# A two-helix minibinder against a tetratricopeptide repeat protein

The target, a tetratricopeptide repeat protein from an Armatimonadota bacterium: MGAQPAREEMDARYARGVELRINGQYDEAIQILDSILEADPGHVQARHEKALALCYSGLFDESIAEFERVREEAPDFLQARNNLGLTYAMLGMNDEAKAEFQFVLARDPNNEVALKNIVYFQ

The starting binder, 64 residues long: MSDELEERIKALFERIRELFREVRDFLRRSDDPEDRREAVRAAEELRILYQALIDAYEAILRRR

A model of the two together, with the target as the first chain:
Amino acid sequence: MGAQPAREEMDARYARGVELRINGQYDEAIQILDSILEADPGHVQARHEKALALCYSGLFDESIAEFERVREEAPDFLQARNNLGLTYAMLGMNDEAKAEFQFVLARDPNNEVALKNIVYFQ
Amino acid sequence: MSDELEERIKALFERIRELFREVRDFLRRSDDPEDRREAVRAAEELRILYQALIDAYEAILRRR
């Protein structure tokens, strides 16, 4: 009962964080996603969205650290693996990028994102 | 001819990657909020260019 209203509040914060990131308001997105992670450090979706906001805002070191935590906690979260691979690729970390896209294709051979992005690394 | 185009596209990839690394290095050295905003705009433009280049490269390879 008490967990239901708290979960609804967290879901609303998550949706707002995603909206802020999509709109390019990266610092605001990170702040609200951090409030989720303070209450629930294992909230993998929020950590993924924070990593993406960090990446889009050019804070690549922090972004990679957060994506790698997502990978540790949810190794089969293929969207996060693709986003980590792209972040590695943007920095010229080619072996790391290729490994992430290959992992995705091993699980989902028709994954369009991984197929498109792995082509450069052949 | 297509080999020359492929080589030029790969060179553009490397150039854009250098610029991403410059954004990273710039933000490592600055806590100024205005520098932050400028870096965000640069990163956004670089992502658009990077994605366009991926799309172009994939399209060239598919025609082979």

The site was mostly helical. At one end lay the target's Y26, D27 and the stretch from C55 to D61; L86 and A89 to G92 formed a largely nonpolar middle; and K116, V119, Y120 and F121 lined the other end. Both binder helices lay against this surface. Each step mutated the best design so far, called the parent sequence. All structures and effects on binding described here were computed, and are presumably reasonable estimates rather than measurements.

1. F20Y/V23N/R47W/Y57T yielded a binder predicted to grip the target far less firmly than the parent sequence. No reliable bound structure emerged. In the parent, F20 rested on the target's F60 and M90, V23 grazed G58, R47 hydrogen-bonded to Y26 and the Y56 backbone, and Y57 covered V119 and Y120. Added polarity on helix 1 or altered bulk on helix 2 could each have been responsible.

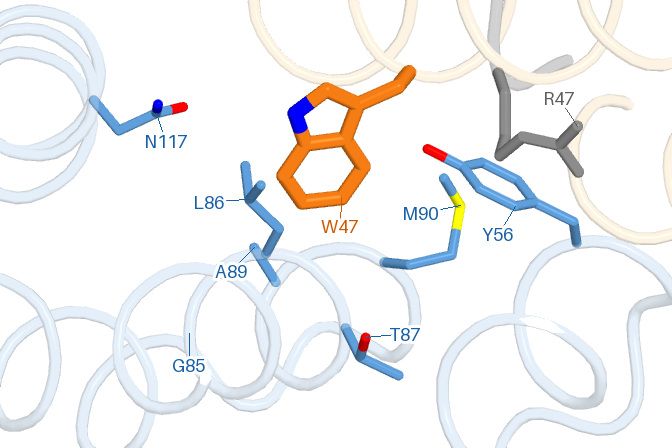
R47W near target Y56, L86 and M90, with the old side chain gray, the new one orange and target residues blue. The close-ups each come from a single predicted structure, whose polar contacts are dashed; the text follows the consensus of the predictions, so the two can differ.

2. The predicted affinity of F13M/R24W/E44R/E58Q came out far behind that of the parent sequence. The mutations replaced side chains touching the target's Y120 (from F13), F60 and D61 (from R24), Y26 (from E44) and K116 (from E58). The variant could not be placed with confidence, so the cause remained unresolved.

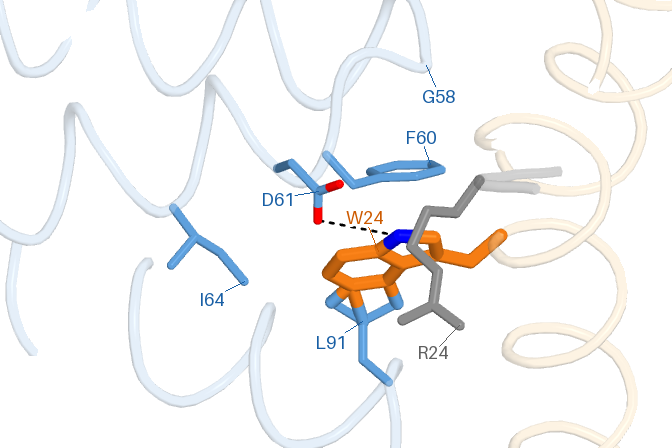
R24W beside target F60, D61 and L91.

3. With F13L/R17P, the modelled complex seemed more tightly bound, and this became the parent sequence. On helix 1, L13 kept the contact with target Y120. R17 had hydrogen-bonded to N94, Y120 and the A89 backbone; proline instead lay against M90, L91 and G92. The binder's I54 also reached Y120, and R47 reached M90. Proline usually strains a helix, but nonpolar packing here may have outweighed that cost.

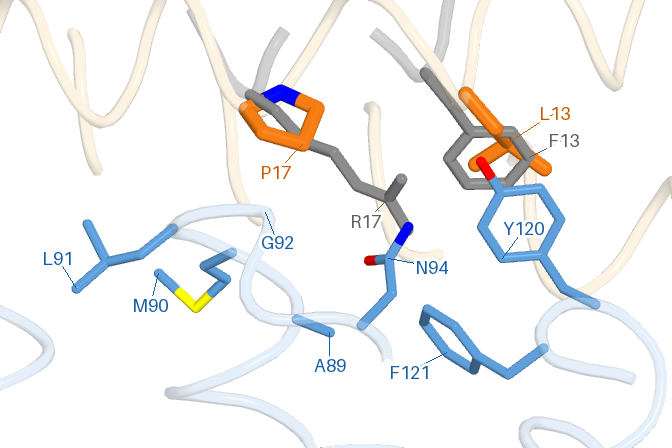
R17P and F13L with target M90, L91, G92 and Y120.

4. For E44K/E58R, the prediction was essentially unaltered binding, and the parent sequence stood. On helix 2, K44 gave up the hydrogen bond and packing that glutamate had made with target Y26, while R58 stayed against K116 and added V119. Either gains balanced losses or neither position depended much on its negative charge.

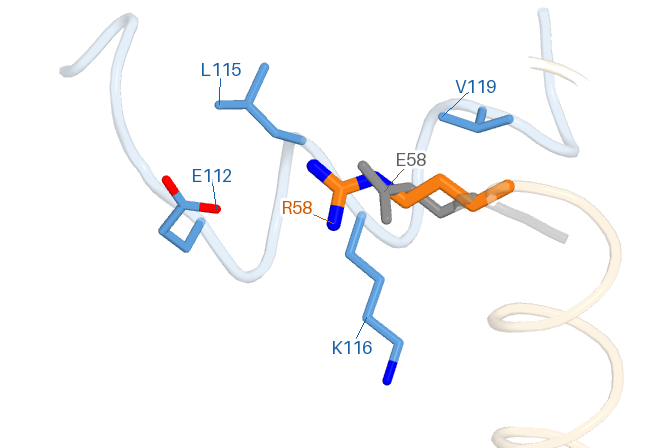
E58R beside target K116 and V119.

5. Introducing R28K/A43V gave a predicted improvement in binding, and both mutations were carried forward. K28 preserved the salt bridge to target D61, and the binder's R24 formed one too. On helix 2, alanine 43 had made no lasting contact, whereas valine reached the target's Y56 and F60. Filling space beside these rings was a plausible source of the gain, although it was not tested alone. R47 lost its hydrogen bonds to Y26 and Y56, suggesting that they were dispensable.

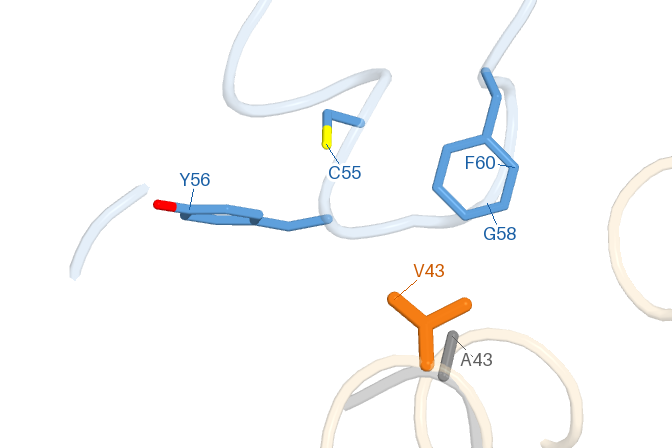
A43V next to target Y56 and F60.

6. With K10V/L13V/F20M/Y57I included, the binder was expected to underperform the parent sequence by a wide margin. K10 had only brushed target Y120, but L13 had packed on it, F20 on F60 and M90, and Y57 on V119 and Y120. No dependable complex was obtained. Losing aromatic rings while adding β-branched residues, which favor helices less, may have harmed both fit and fold.

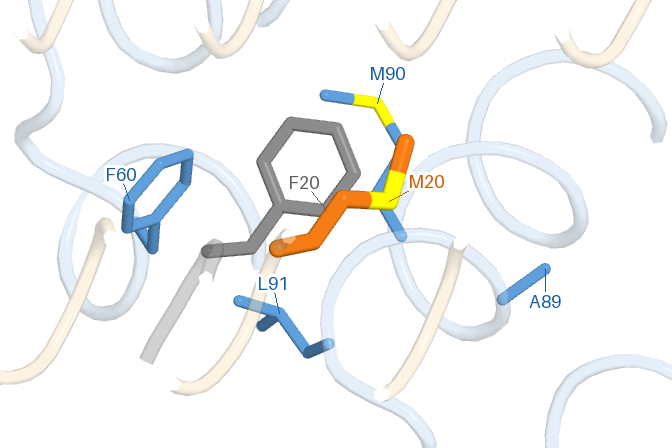
F20M near target F60 and M90.

7. P17R/K28E/Q51K/Y57M yielded a binder predicted to hold the target less firmly than the parent sequence. R17 recovered its hydrogen bonds to the target's A89, N94 and Y120. However, E28 lost the salt bridge to D61, as expected for like charges, and M57 left Y120 and scarcely reached V119. K51 lost a faint contact with target K116. The restored hydrogen bonds apparently could not offset these changes.

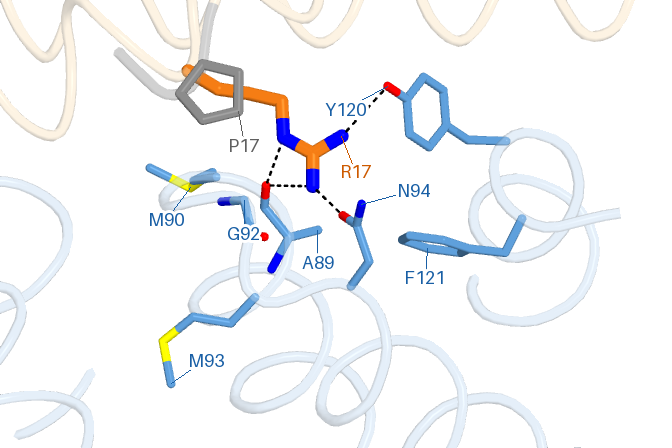
P17R among target A89, M90, N94 and Y120.

8. The computed affinity of R24I/V40M/V43I/D55N fell far behind that of the parent sequence. I24 still touched target F60 but could not pair with D61, and neutral N55 gave up the salt bridge to K116. M40 kept valine's contacts with Y26 and S57, while I43 retained F60 but lost Y56. The binder's K28 also parted from D61. Losing charge pairs on both helices probably contributed.

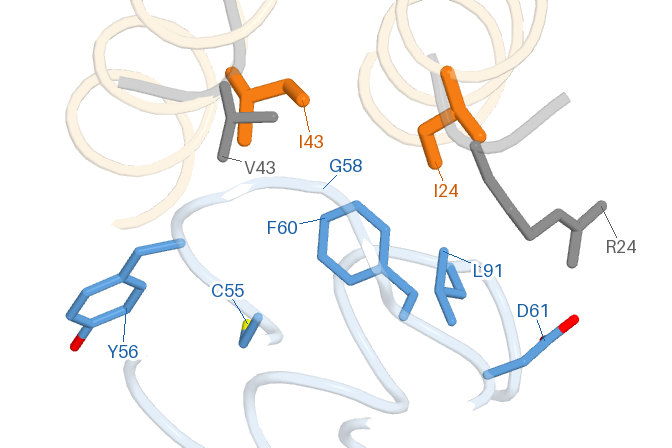
V43I and R24I with target Y56, F60 and D61.

9. With E18Q/E38L, the modelled complex seemed about as tightly bound as before, and the parent sequence was kept. Neither position, one on each helix, made a lasting target contact before or after mutation, which probably explained why removing their charges mattered little.

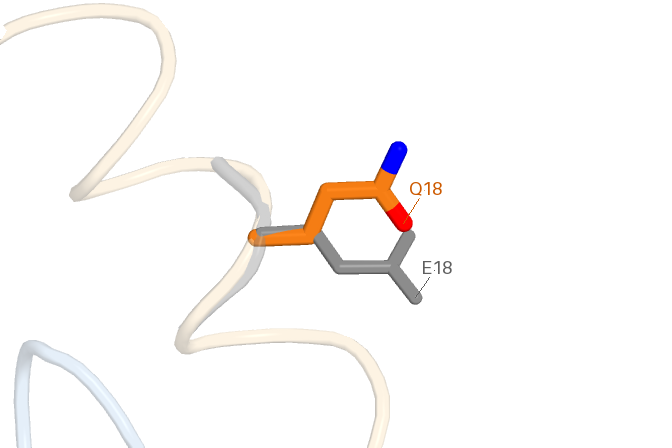
E18Q, with no target residue close enough to draw.

10. For F20R/K28R/R47F/Y57H, the prediction was severely impaired binding. F47 added the target's C55 and F60 to arginine's contacts with Y56 and M90, and H57 stayed on V119 and Y120. R20 hydrogen-bonded to the M90 backbone but placed a charge against nonpolar F60 and L91, a likely penalty. The binder's R21 also left L91. R28 missed D61, although arginine had reached it in the starting design, hinting that helix 1 had shifted.

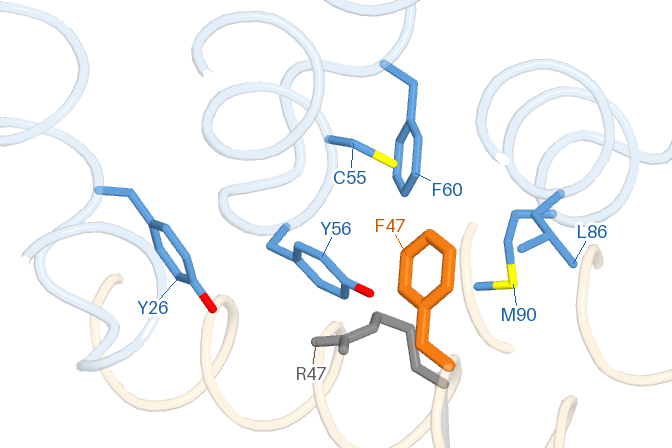
R47F among target C55, Y56, F60 and M90.

11. Introducing F20M/R24F/R36N/Y50I brought a steep decline in predicted binding. F20, R24 and Y50 had together covered the target's F60, A89 and M90, and R24 had paired with D61. On helix 2, R36 had formed a salt bridge to D27 and hydrogen bonds to S57, a network that short, neutral asparagine was unlikely to maintain. No trustworthy binding geometry was found, so the effects could not be separated.

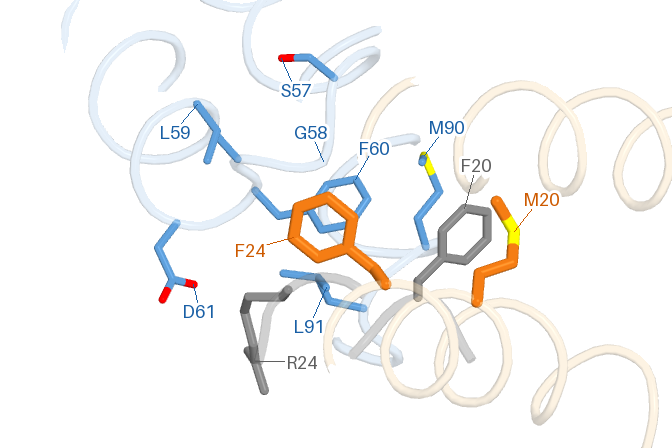
R24F and F20M, laid onto the earlier design's pose, near target F60, D61 and M90.

12. With R21Q/K28I/R47T/D55E included, the binder was expected to underperform the parent sequence. Q21 kept the hydrogen bond to the target's L91 backbone but no longer packed against that residue, and E55 maintained the salt bridge to K116. I28 lost D61, and short T47 hardly reached Y56 or M90. Arginine's long aliphatic stem appeared to serve as a packing surface at both 21 and 47.

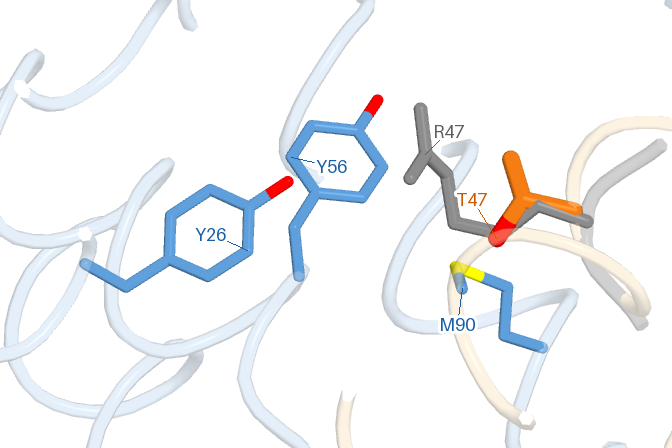
R47T near target Y26, Y56 and M90.

13. D3E/P17F/Y50F/E58V yielded a binder predicted to grip the target more firmly, and it became the parent sequence. F17 spread over the target's A89, M90, G92, Y120 and F121, reaching aromatic rings that proline had not. On helix 2, F50 kept M90 and exchanged A89 for L86, while V58 retained K116 and V119. E3 stayed outside the interface. The binder's Q51 gained a hydrogen bond to K116, and R24 lost its bridge to D61. Broader nonpolar packing at 17, with proline's strain removed, was a likely but unproven explanation.

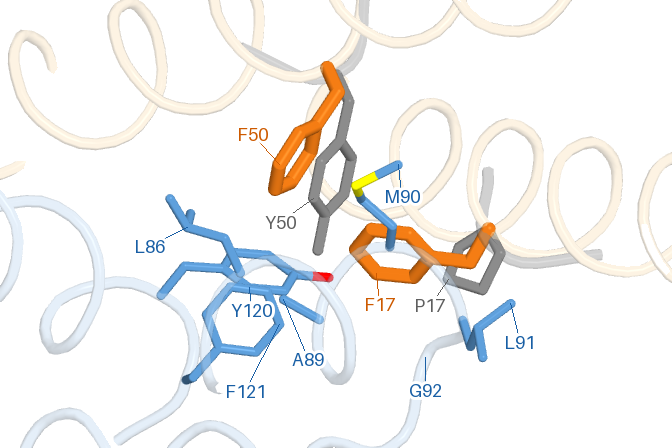
P17F and Y50F with target L86, M90, Y120 and F121.

14. The predicted affinity of R8E/E34R came out about even with that of the parent sequence, which was retained. Both charge reversals fell at positions with no steady target contact in either form. Elsewhere, the binder's R36 lost its hydrogen bonds to target S57 and F50 reached F121, with little net effect.

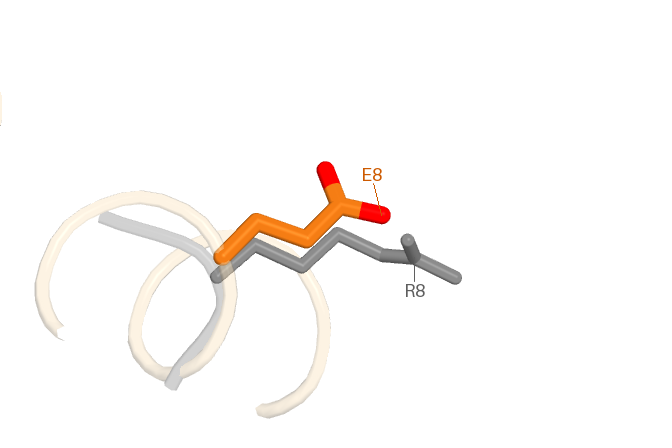
R8E, with no target residue near enough to show.

15. With F20Y/Y57F, the modelled complex seemed more loosely bound than that of the parent sequence. Y20 still lay on the target's F60 and M90, and F57 on V119 and Y120, so the direct contacts did not explain the result. Elsewhere, the binder's R47 left M90 and Q51 lost its bond to K116. A hydroxyl may have been unwelcome at 20, useful at 57, or both.

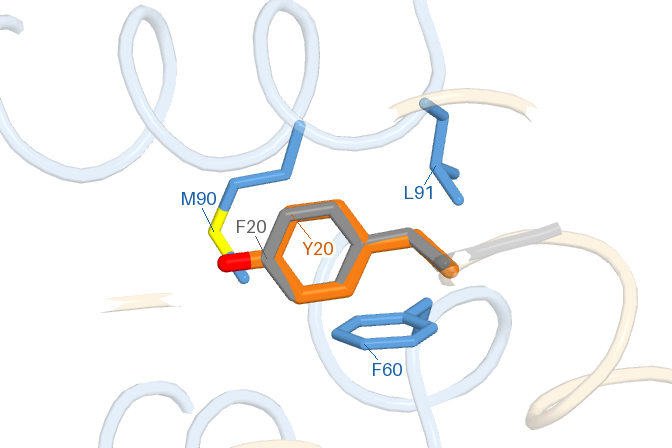
F20Y beside target F60, M90 and L91.

16. For E18Q/L27R, the prediction was little change in binding, and the parent sequence stood. Q18 again made no lasting contact. At 27, on helix 1, arginine kept leucine's contact with target G58 and added L59 and a hydrogen bond to the S57 backbone. The binder's R36 lost its own contacts with S57 and L59, so one arginine seemed simply to have replaced the other.

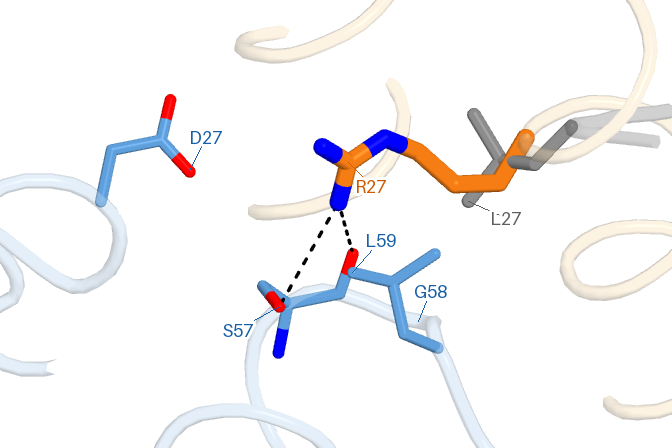
L27R near target S57, G58 and L59.

The best design was that of step 13, which differed from the start by D3E/F13L/R17F/R28K/A43V/Y50F/E58V. It had a confidently modelled interface and was predicted to bind far better than the starting binder.

Its sequence: MSEELEERIKALLERIFELFREVRDFLKRSDDPEDRREAVRAVEELRILFQALIDAYVAILRRR

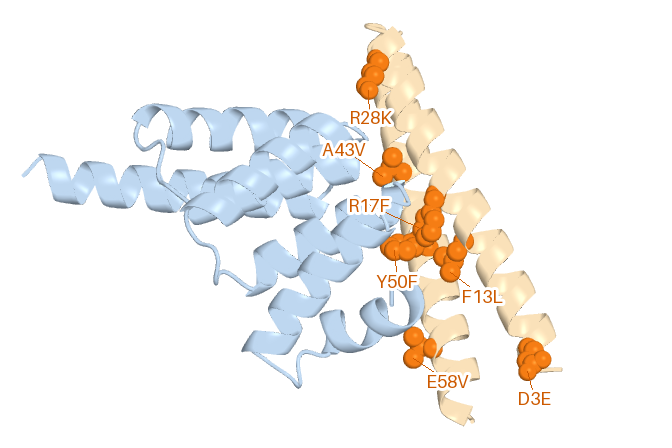
The final complex, with the target pale blue, the binder pale orange and side chains that differ from the start as orange spheres.

The predictions favored a nonpolar core over the target's F60, M90 and Y120. On the binder, this meant phenylalanine at 17, 20 and 50, valine at 43 against Y56 and F60, and L13, I54 and Y57 around Y120. Long side chains at 21, 24 and 47 extended the packing over L91, F60 and Y56. Around this core, the favored designs matched the target's charges, with binder K28 opposite D61, R36 opposite D27 and D55 opposite K116. Binder positions 8, 18, 34 and 38, outside the interface, tolerated the mutations tried, as did 27, 44 and 58 in some combinations.

The predictions argued against replacing the binder's F20 or Y57, even with similar rings, against acidic or nonpolar residues at 28, and against losing arginine at 24 or 47. Because mutations always came in groups, these preferences were inferences from combinations. Overall, the predictions favored close nonpolar packing flanked by complementary charges, while an added hydrogen bond was no assurance of a gain.